Side-chain choices for an antibody against a HicB family antitoxin

The target was a HicB family antitoxin from a type II toxin-antitoxin system of the Terrabacteria group. Its site combined a helical face, bearing both acidic and nonpolar side chains, with neighbouring strands and loops.

Target sequence: MSNYRYTIILHPDQEEGGYTVTVPALPGCITQGDTMDEAIAMAKDAIRLHIESLIAEGQPVPQEDEPPQAITIDVAA

Starting antibody Fv: VH: EVQLVQSGAEVKKPGSSVKVSCKASGGRISSFLISWVRQAPGQGLEWMGVIVSRIGIINYAQKFQGRVTITADESTSTAYMELSSLRSEDTAVYYCARLRLGRAFYSYFDYWGQGTLVTVSS VL: NFMLTQPHSVSESPGKTVTISCTRSSGSAPLRDAQWYQQRPGSAPTTVIYDNSKRPSGVPDRFSGSIDSSSNSASLTISGLKTEDEADYYCQSIDIIKSQSVFGGGTKLTVL

Computed backbone of the complex, before any changes:
């Protein structure tokens, strides 16, 4: 059972396909996958490794108080 | 096939800056994670930083924080490393290398540029 | 910051086996990944092992890698040594929390 919840951001690579994944609450936690499913799986693995490293070094594990939101707006210019 | 071609050797005076270029072919720079690694004469490899240009993330080695600037220009498929306030101990061969992401984080470098010798002398 | 310690030099005869160690400094998070690079004089480094034990295409299977998290170390093993294997070898790993790539000091391999 996981005790941690994090937002991930998938950045599509329009040229080579696939996704680069960032984790806003864990700066420096970056990975990638060739498909969305693979990118999500790689992100889970990267996050777990990051949390394990924080615990091993005796540092607090950051938590998301509220998930960030993404909204699309129109702007006249 | 991916190829990284760097700018030519430079001779610099202490206190000046140097900007080394790394042109990618066989792909676009925006799809590459480009890292910079240097090697002083007779010494080992030293990581300087990385740019993930597609998402605008840059991470510098602690030793070089404040002196190094890594950038990329997608229109020319070229990455740059600028090192300021040069000292004699900055004399080294500077490599750019493509970083591959493994299961997590920055895993390994699979393509290396040919290296650029920067000599800092009075 | 953590450090990766390698022996300064190793030597062995052609046809024999050599192992190069790479140890992460004590008091740190365990070593979980290691990469190995070969550098011949005057050349850029090339990758011989990534993700602990995987070989890139074109690297002979006499190059093998392993990691022992309990001893906080990685090893590069080269069997059937050839004179062409004479080079400098660097291990590399990641300080995950600081997002820092870290190289070992390098090992000069002499094949005599």

All structures and binding effects described here were computed predictions, with nothing measured at the bench. Residues are numbered sequentially along each chain, without an antibody numbering scheme.

The first mutant changed R to L at heavy-chain position 54, where arginine formed a salt bridge with target D13. The modelled interface was about as good as the start's. Leucine lay against target H11 and D13, so packing may have offset the lost charge pair.

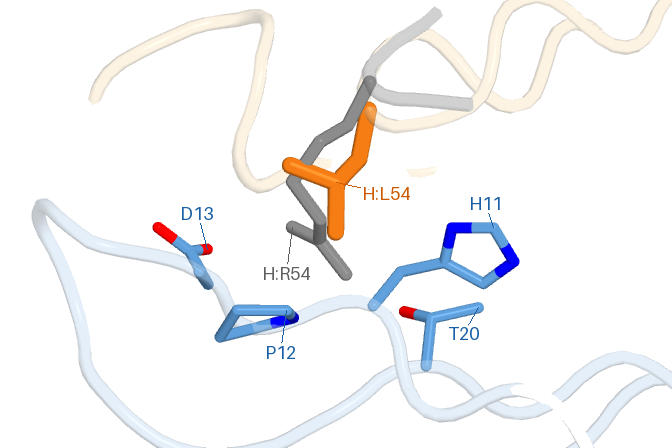
Heavy-chain R54 (gray) to L (orange), with target H11, P12, D13 and T20 in blue. Only one of the repeated predictions is pictured each time, with dashes for its possible hydrogen bonds; the text follows the consensus of the predictions, so the two can differ.

Light-chain S99 only grazed target P27 and G28, and S to K there brought no predicted gain or loss. Lysine rested on target G28, but contacts elsewhere came and went, perhaps cancelling out.

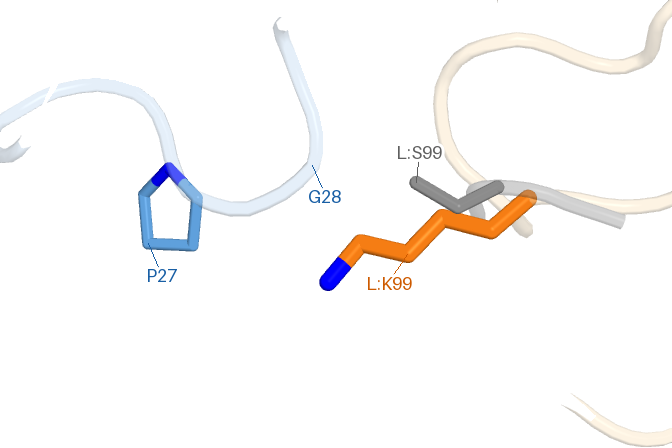
Light-chain S99 to K, with target P27 and G28.

Replacing the same lightly engaged serine, S to Y at light-chain position 99, left the modelled interaction about level. Tyrosine covered target P27, G28, C29 and H50 and hydrogen-bonded to H50 and the P27 backbone. Other packing was lost, which may be why the added contacts yielded nothing.

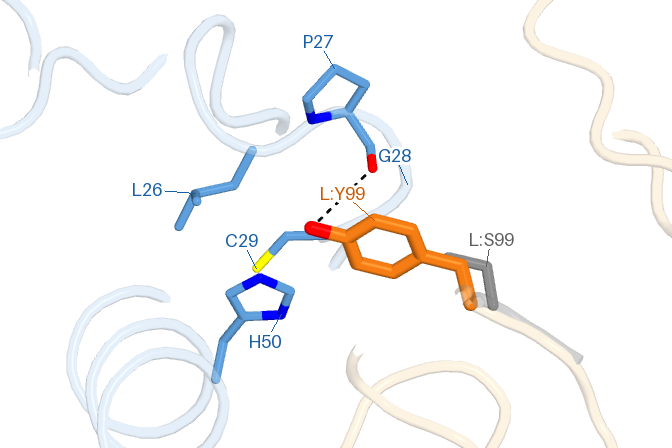
Light-chain S99 to Y, with target P27, G28, C29 and H50.

R to I at heavy-chain position 54 replaced the salt-bridge partner of target D13. Predicted binding held steady. Isoleucine contacted target D13 and T20, plausibly compensating as leucine had.

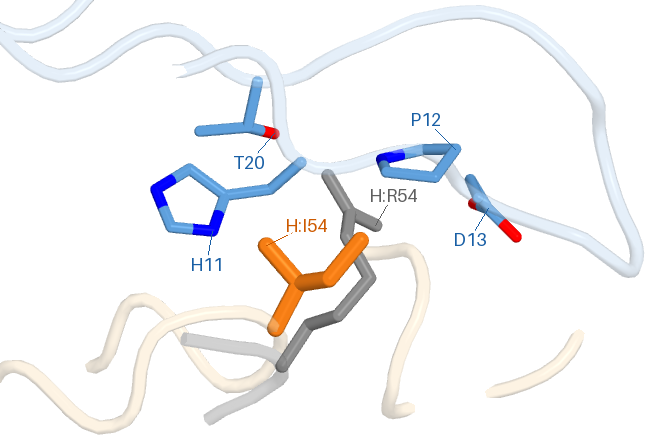
Heavy-chain R54 to I, with target H11, P12, D13 and T20.

Heavy-chain R103 leaned on target M42 and paired with D45 on the helical face. With R to Y at position 103, the modelled interface neither improved nor deteriorated. Tyrosine merely brushed that face, suggesting that the salt bridge was dispensable.

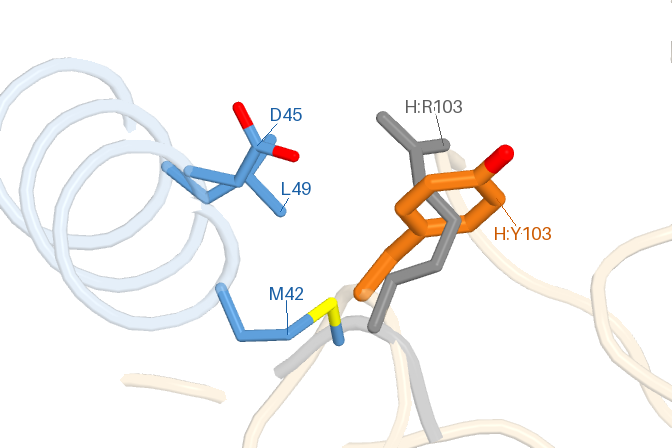
Heavy-chain R103 to Y, with target M42, D45 and L49.

Next came F to Y at heavy-chain position 32, whose ring scarcely reached target E16. The prediction hardly moved. Tyrosine was equally peripheral, and its hydroxyl apparently found no useful partner.

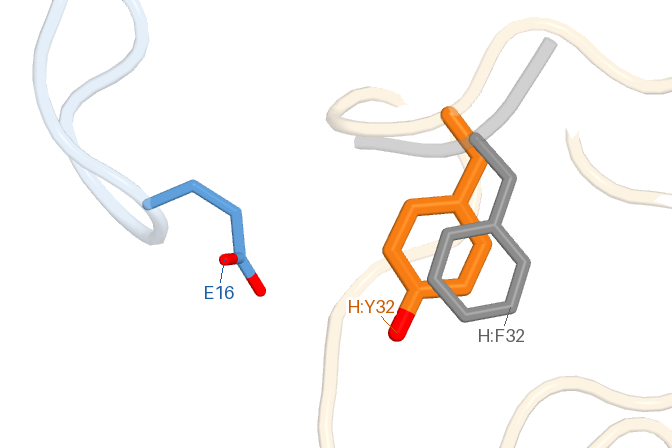
Heavy-chain F32 to Y, with target E16.

R to F at heavy-chain position 103 removed the arginine touching target M42 and D45. The modelled interaction kept its strength. Phenylalanine only skimmed both residues, again implying that little depended on this side chain.

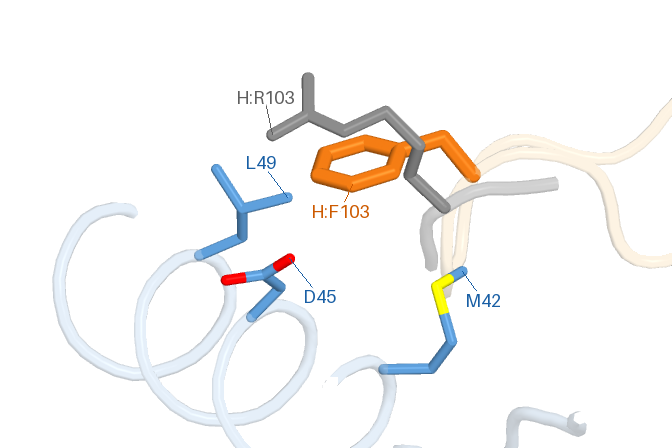
Heavy-chain R103 to F, with target M42, D45 and L49.

The same contacts with target M42 and D45 were at stake in R to P at heavy-chain position 103. No predicted change followed. Proline made only faint contact with M42, so the loop seemed to tolerate even a constrained backbone here.

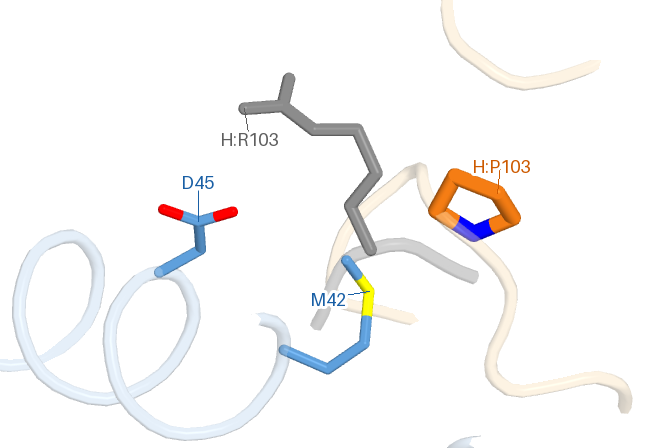
Heavy-chain R103 to P, with target M42 and D45.

R to N at heavy-chain position 54 exchanged the arginine on target D13 for a short amide. Modelled binding was similar, and the start remained the best design so far. Asparagine hardly reached target T20, but a new backbone hydrogen bond from heavy-chain G102 to target T31 may have compensated.

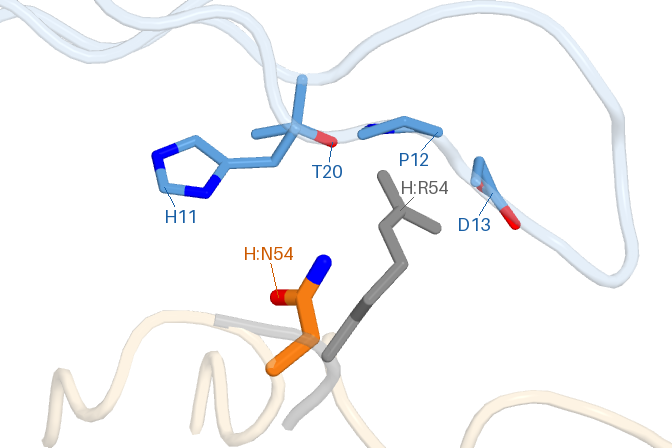
Heavy-chain R54 to N, with target H11, P12, D13 and T20.

R to H at heavy-chain position 28 altered a residue salt-bridged to target E15. The modelled interface improved, and the mutation was carried forward. Histidine both lay against E15 and hydrogen-bonded to it. A compact ring may have suited this loop better than flexible arginine, which gives up more freedom when held in place.

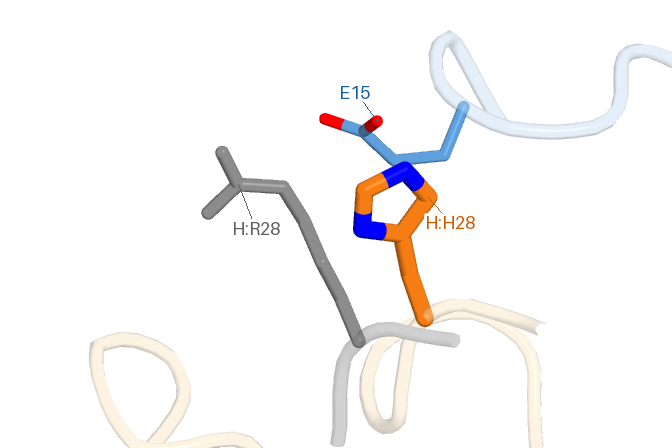
Heavy-chain R28 to H, with target E15.

On that background came S to K at light-chain position 28, where serine had no consistent target contact. The modelled interaction got stronger, making this the best design so far. Lysine's backbone hydrogen-bonded to target E57, and its positive charge probably complemented that acidic part of the helix.

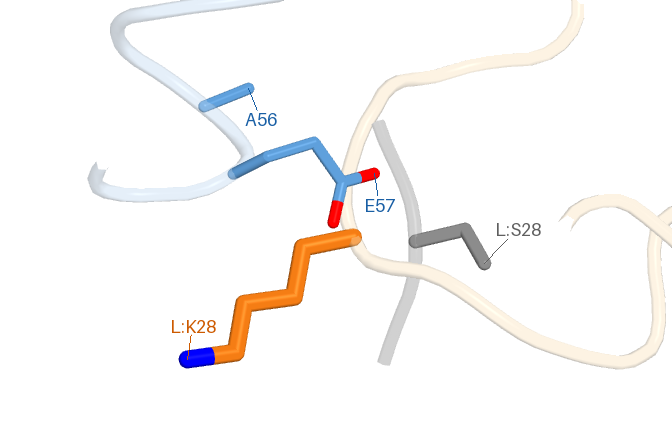
Light-chain S28 to K, with target A56 and E57.

In this double mutant, heavy-chain R54 rested against target D13 without a salt bridge. R to Y at position 54 produced a predicted loss. Tyrosine kept the D13 contact and hydrogen-bonded to target T20, while light-chain I96 lost contact with target S53. These shifts did not clearly explain the result.

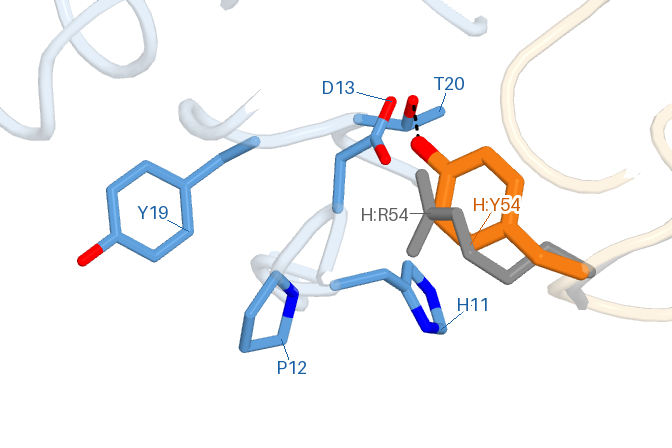
Heavy-chain R54 to Y, with target H11, D13, Y19 and T20.

R to V at heavy-chain position 54 shortened the side chain lying on target D13. The modelled interface deteriorated sharply. Valine still touched D13, but heavy-chain S31 lost its hydrogen bond to that residue. Since leucine, isoleucine and asparagine had been tolerated earlier, the cost may have depended on the changed background as well as on valine itself.

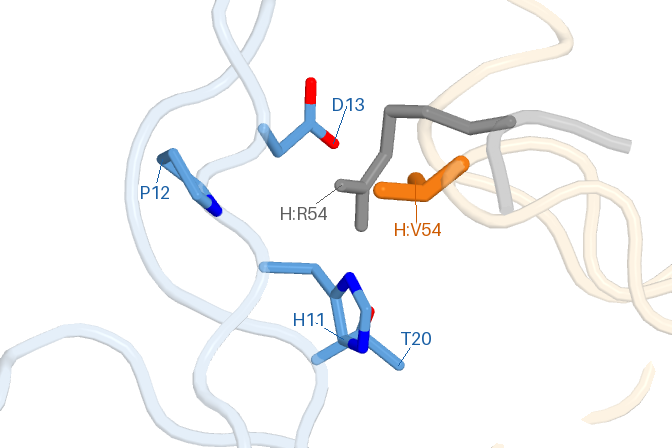
Heavy-chain R54 to V, with target H11, P12, D13 and T20.

Heavy-chain I55 sat against target H11. I to T at position 55 made the modelled interaction weaker. Threonine preserved the contact, so its smaller, more polar surface was probably a poorer match for the strand.

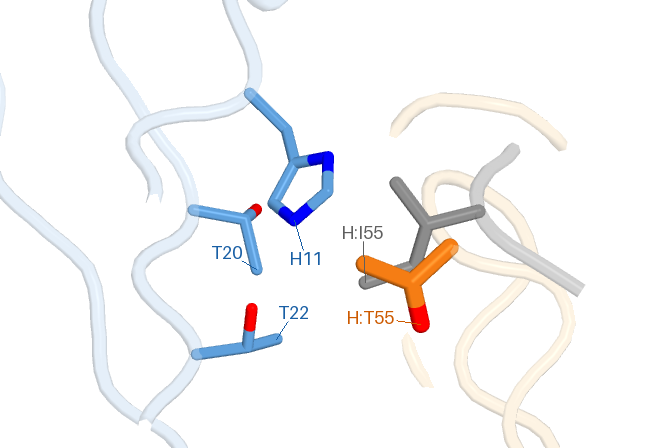
Heavy-chain I55 to T, with target H11, T20 and T22.

I to Y at heavy-chain position 55 instead enlarged the residue touching target H11. The predicted loss was large. Tyrosine reached target H11, T20, T22 and I30 and hydrogen-bonded to T20, but heavy-chain S31 and R54 lost their packing on target E16 and D13, respectively. The bulky ring may have displaced its neighbours.

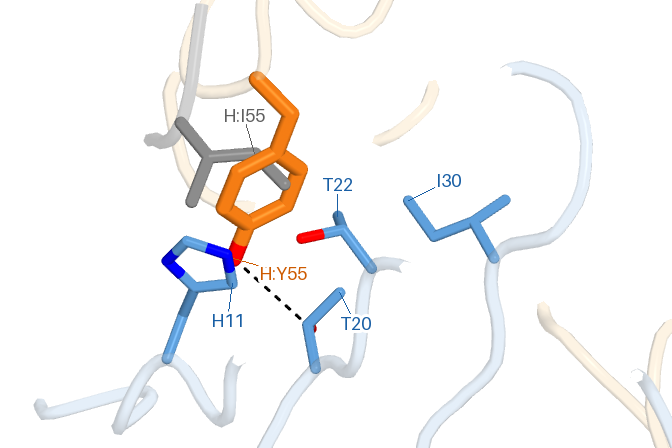
Heavy-chain I55 to Y, with target H11, T20, T22 and I30.

I to Q at light-chain position 97 replaced a side chain nestled among target S53, L54, E57 and Q59. The modelled interface deteriorated. Glutamine hydrogen-bonded to the S53 backbone but packed only against L54 and E57, suggesting that nonpolar coverage mattered more here than an added polar bond.

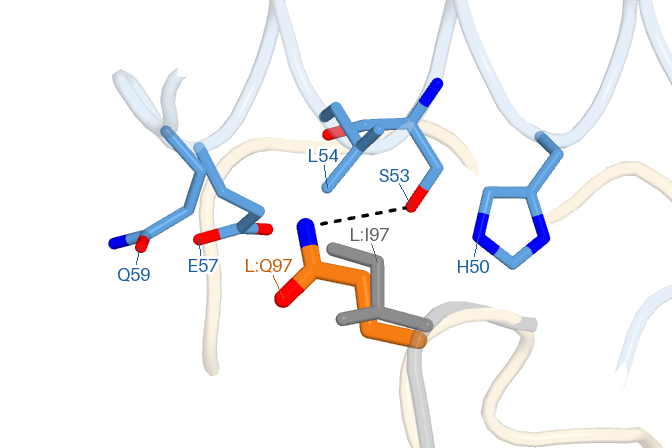
Light-chain I97 to Q, with target S53, L54, E57 and Q59.

F to G at heavy-chain position 105 deleted a ring that contacted target C29, A46 and L49. Predicted binding was about the same, and the double mutant remained the best design so far. Glycine only grazed target I30, but heavy-chain G102 gained a backbone hydrogen bond to target T31, possibly through a compensating adjustment of the loop.

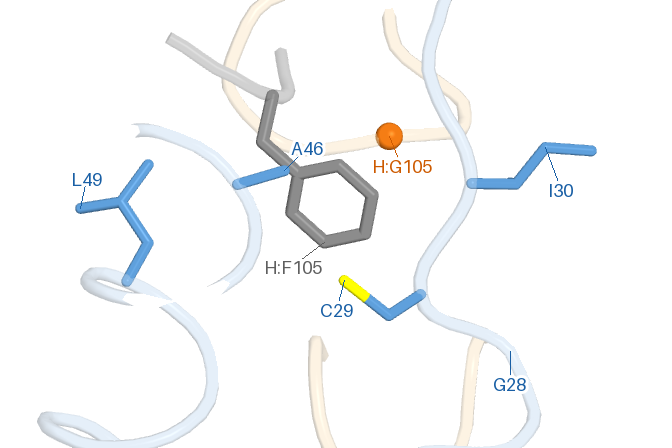
Heavy-chain F105 to G, with target C29, I30, A46 and L49.

S to G at light-chain position 99 removed a side chain that by now touched target G28 and hydrogen-bonded to its backbone. The result was a predicted gain, and the mutation was kept. Glycine scarcely met G28, heavy-chain Y106 gained contact with target Q32, and light-chain I97 let go of target Q59. As larger residues had made no difference earlier, glycine's backbone freedom may have helped the loops settle.

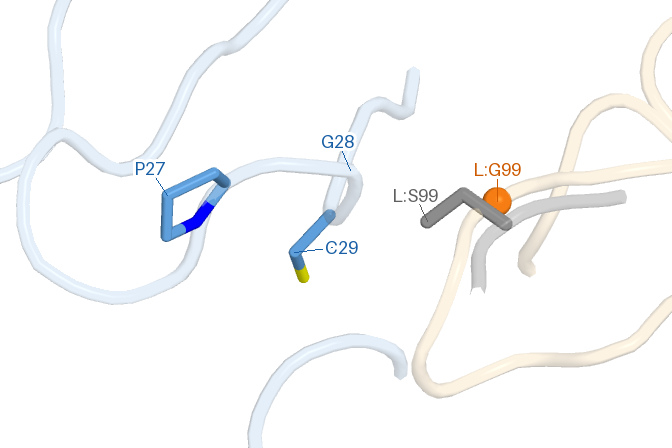
Light-chain S99 to G, with target P27, G28 and C29.

The best design overall combined heavy-chain H28 with light-chain K28 and G99. Its modelled interaction was far stronger than the start's, although the interface was predicted with only moderate confidence.

Final design: VH: EVQLVQSGAEVKKPGSSVKVSCKASGGHISSFLISWVRQAPGQGLEWMGVIVSRIGIINYAQKFQGRVTITADESTSTAYMELSSLRSEDTAVYYCARLRLGRAFYSYFDYWGQGTLVTVSS VL: NFMLTQPHSVSESPGKTVTISCTRSSGKAPLRDAQWYQQRPGSAPTTVIYDNSKRPSGVPDRFSGSIDSSSNSASLTISGLKTEDEADYYCQSIDIIKGQSVFGGGTKLTVL

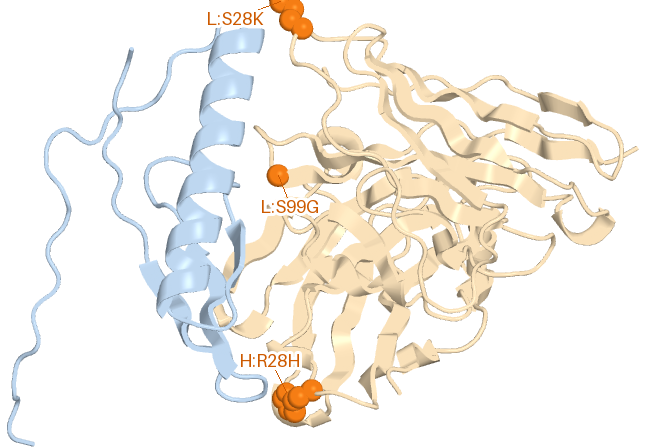
The final complex, with the target pale blue, the binder pale orange and side chains differing from the start as orange spheres.

Along the target's strands and adjoining loop, the predictions favored heavy-chain histidine at 28 against target E15, with S31 and R54 bonding to target D13. They also favored a medium-sized nonpolar residue at heavy-chain 55 against target H11. Heavy-chain I57, L101 and Y106 covered target I30 to Q32, although these positions were never varied.

On the helical face, the predictions favored light-chain lysine at 28 beside target E57 and isoleucine at 97 against target S53 and L54, with glycine at 99 by the nearby loop. Light-chain R24 and R32 supplied salt bridges and I96 added packing, all untested by mutation. Heavy-chain positions 32, 103 and 105 tolerated the replacements tried. The changes to avoid, by these predictions, were polar substitutes at heavy-chain 55 or light-chain 97, a bulky ring at heavy-chain 55, and valine or tyrosine at heavy-chain 54. Extra contacts alone were a poor guide to predicted gain.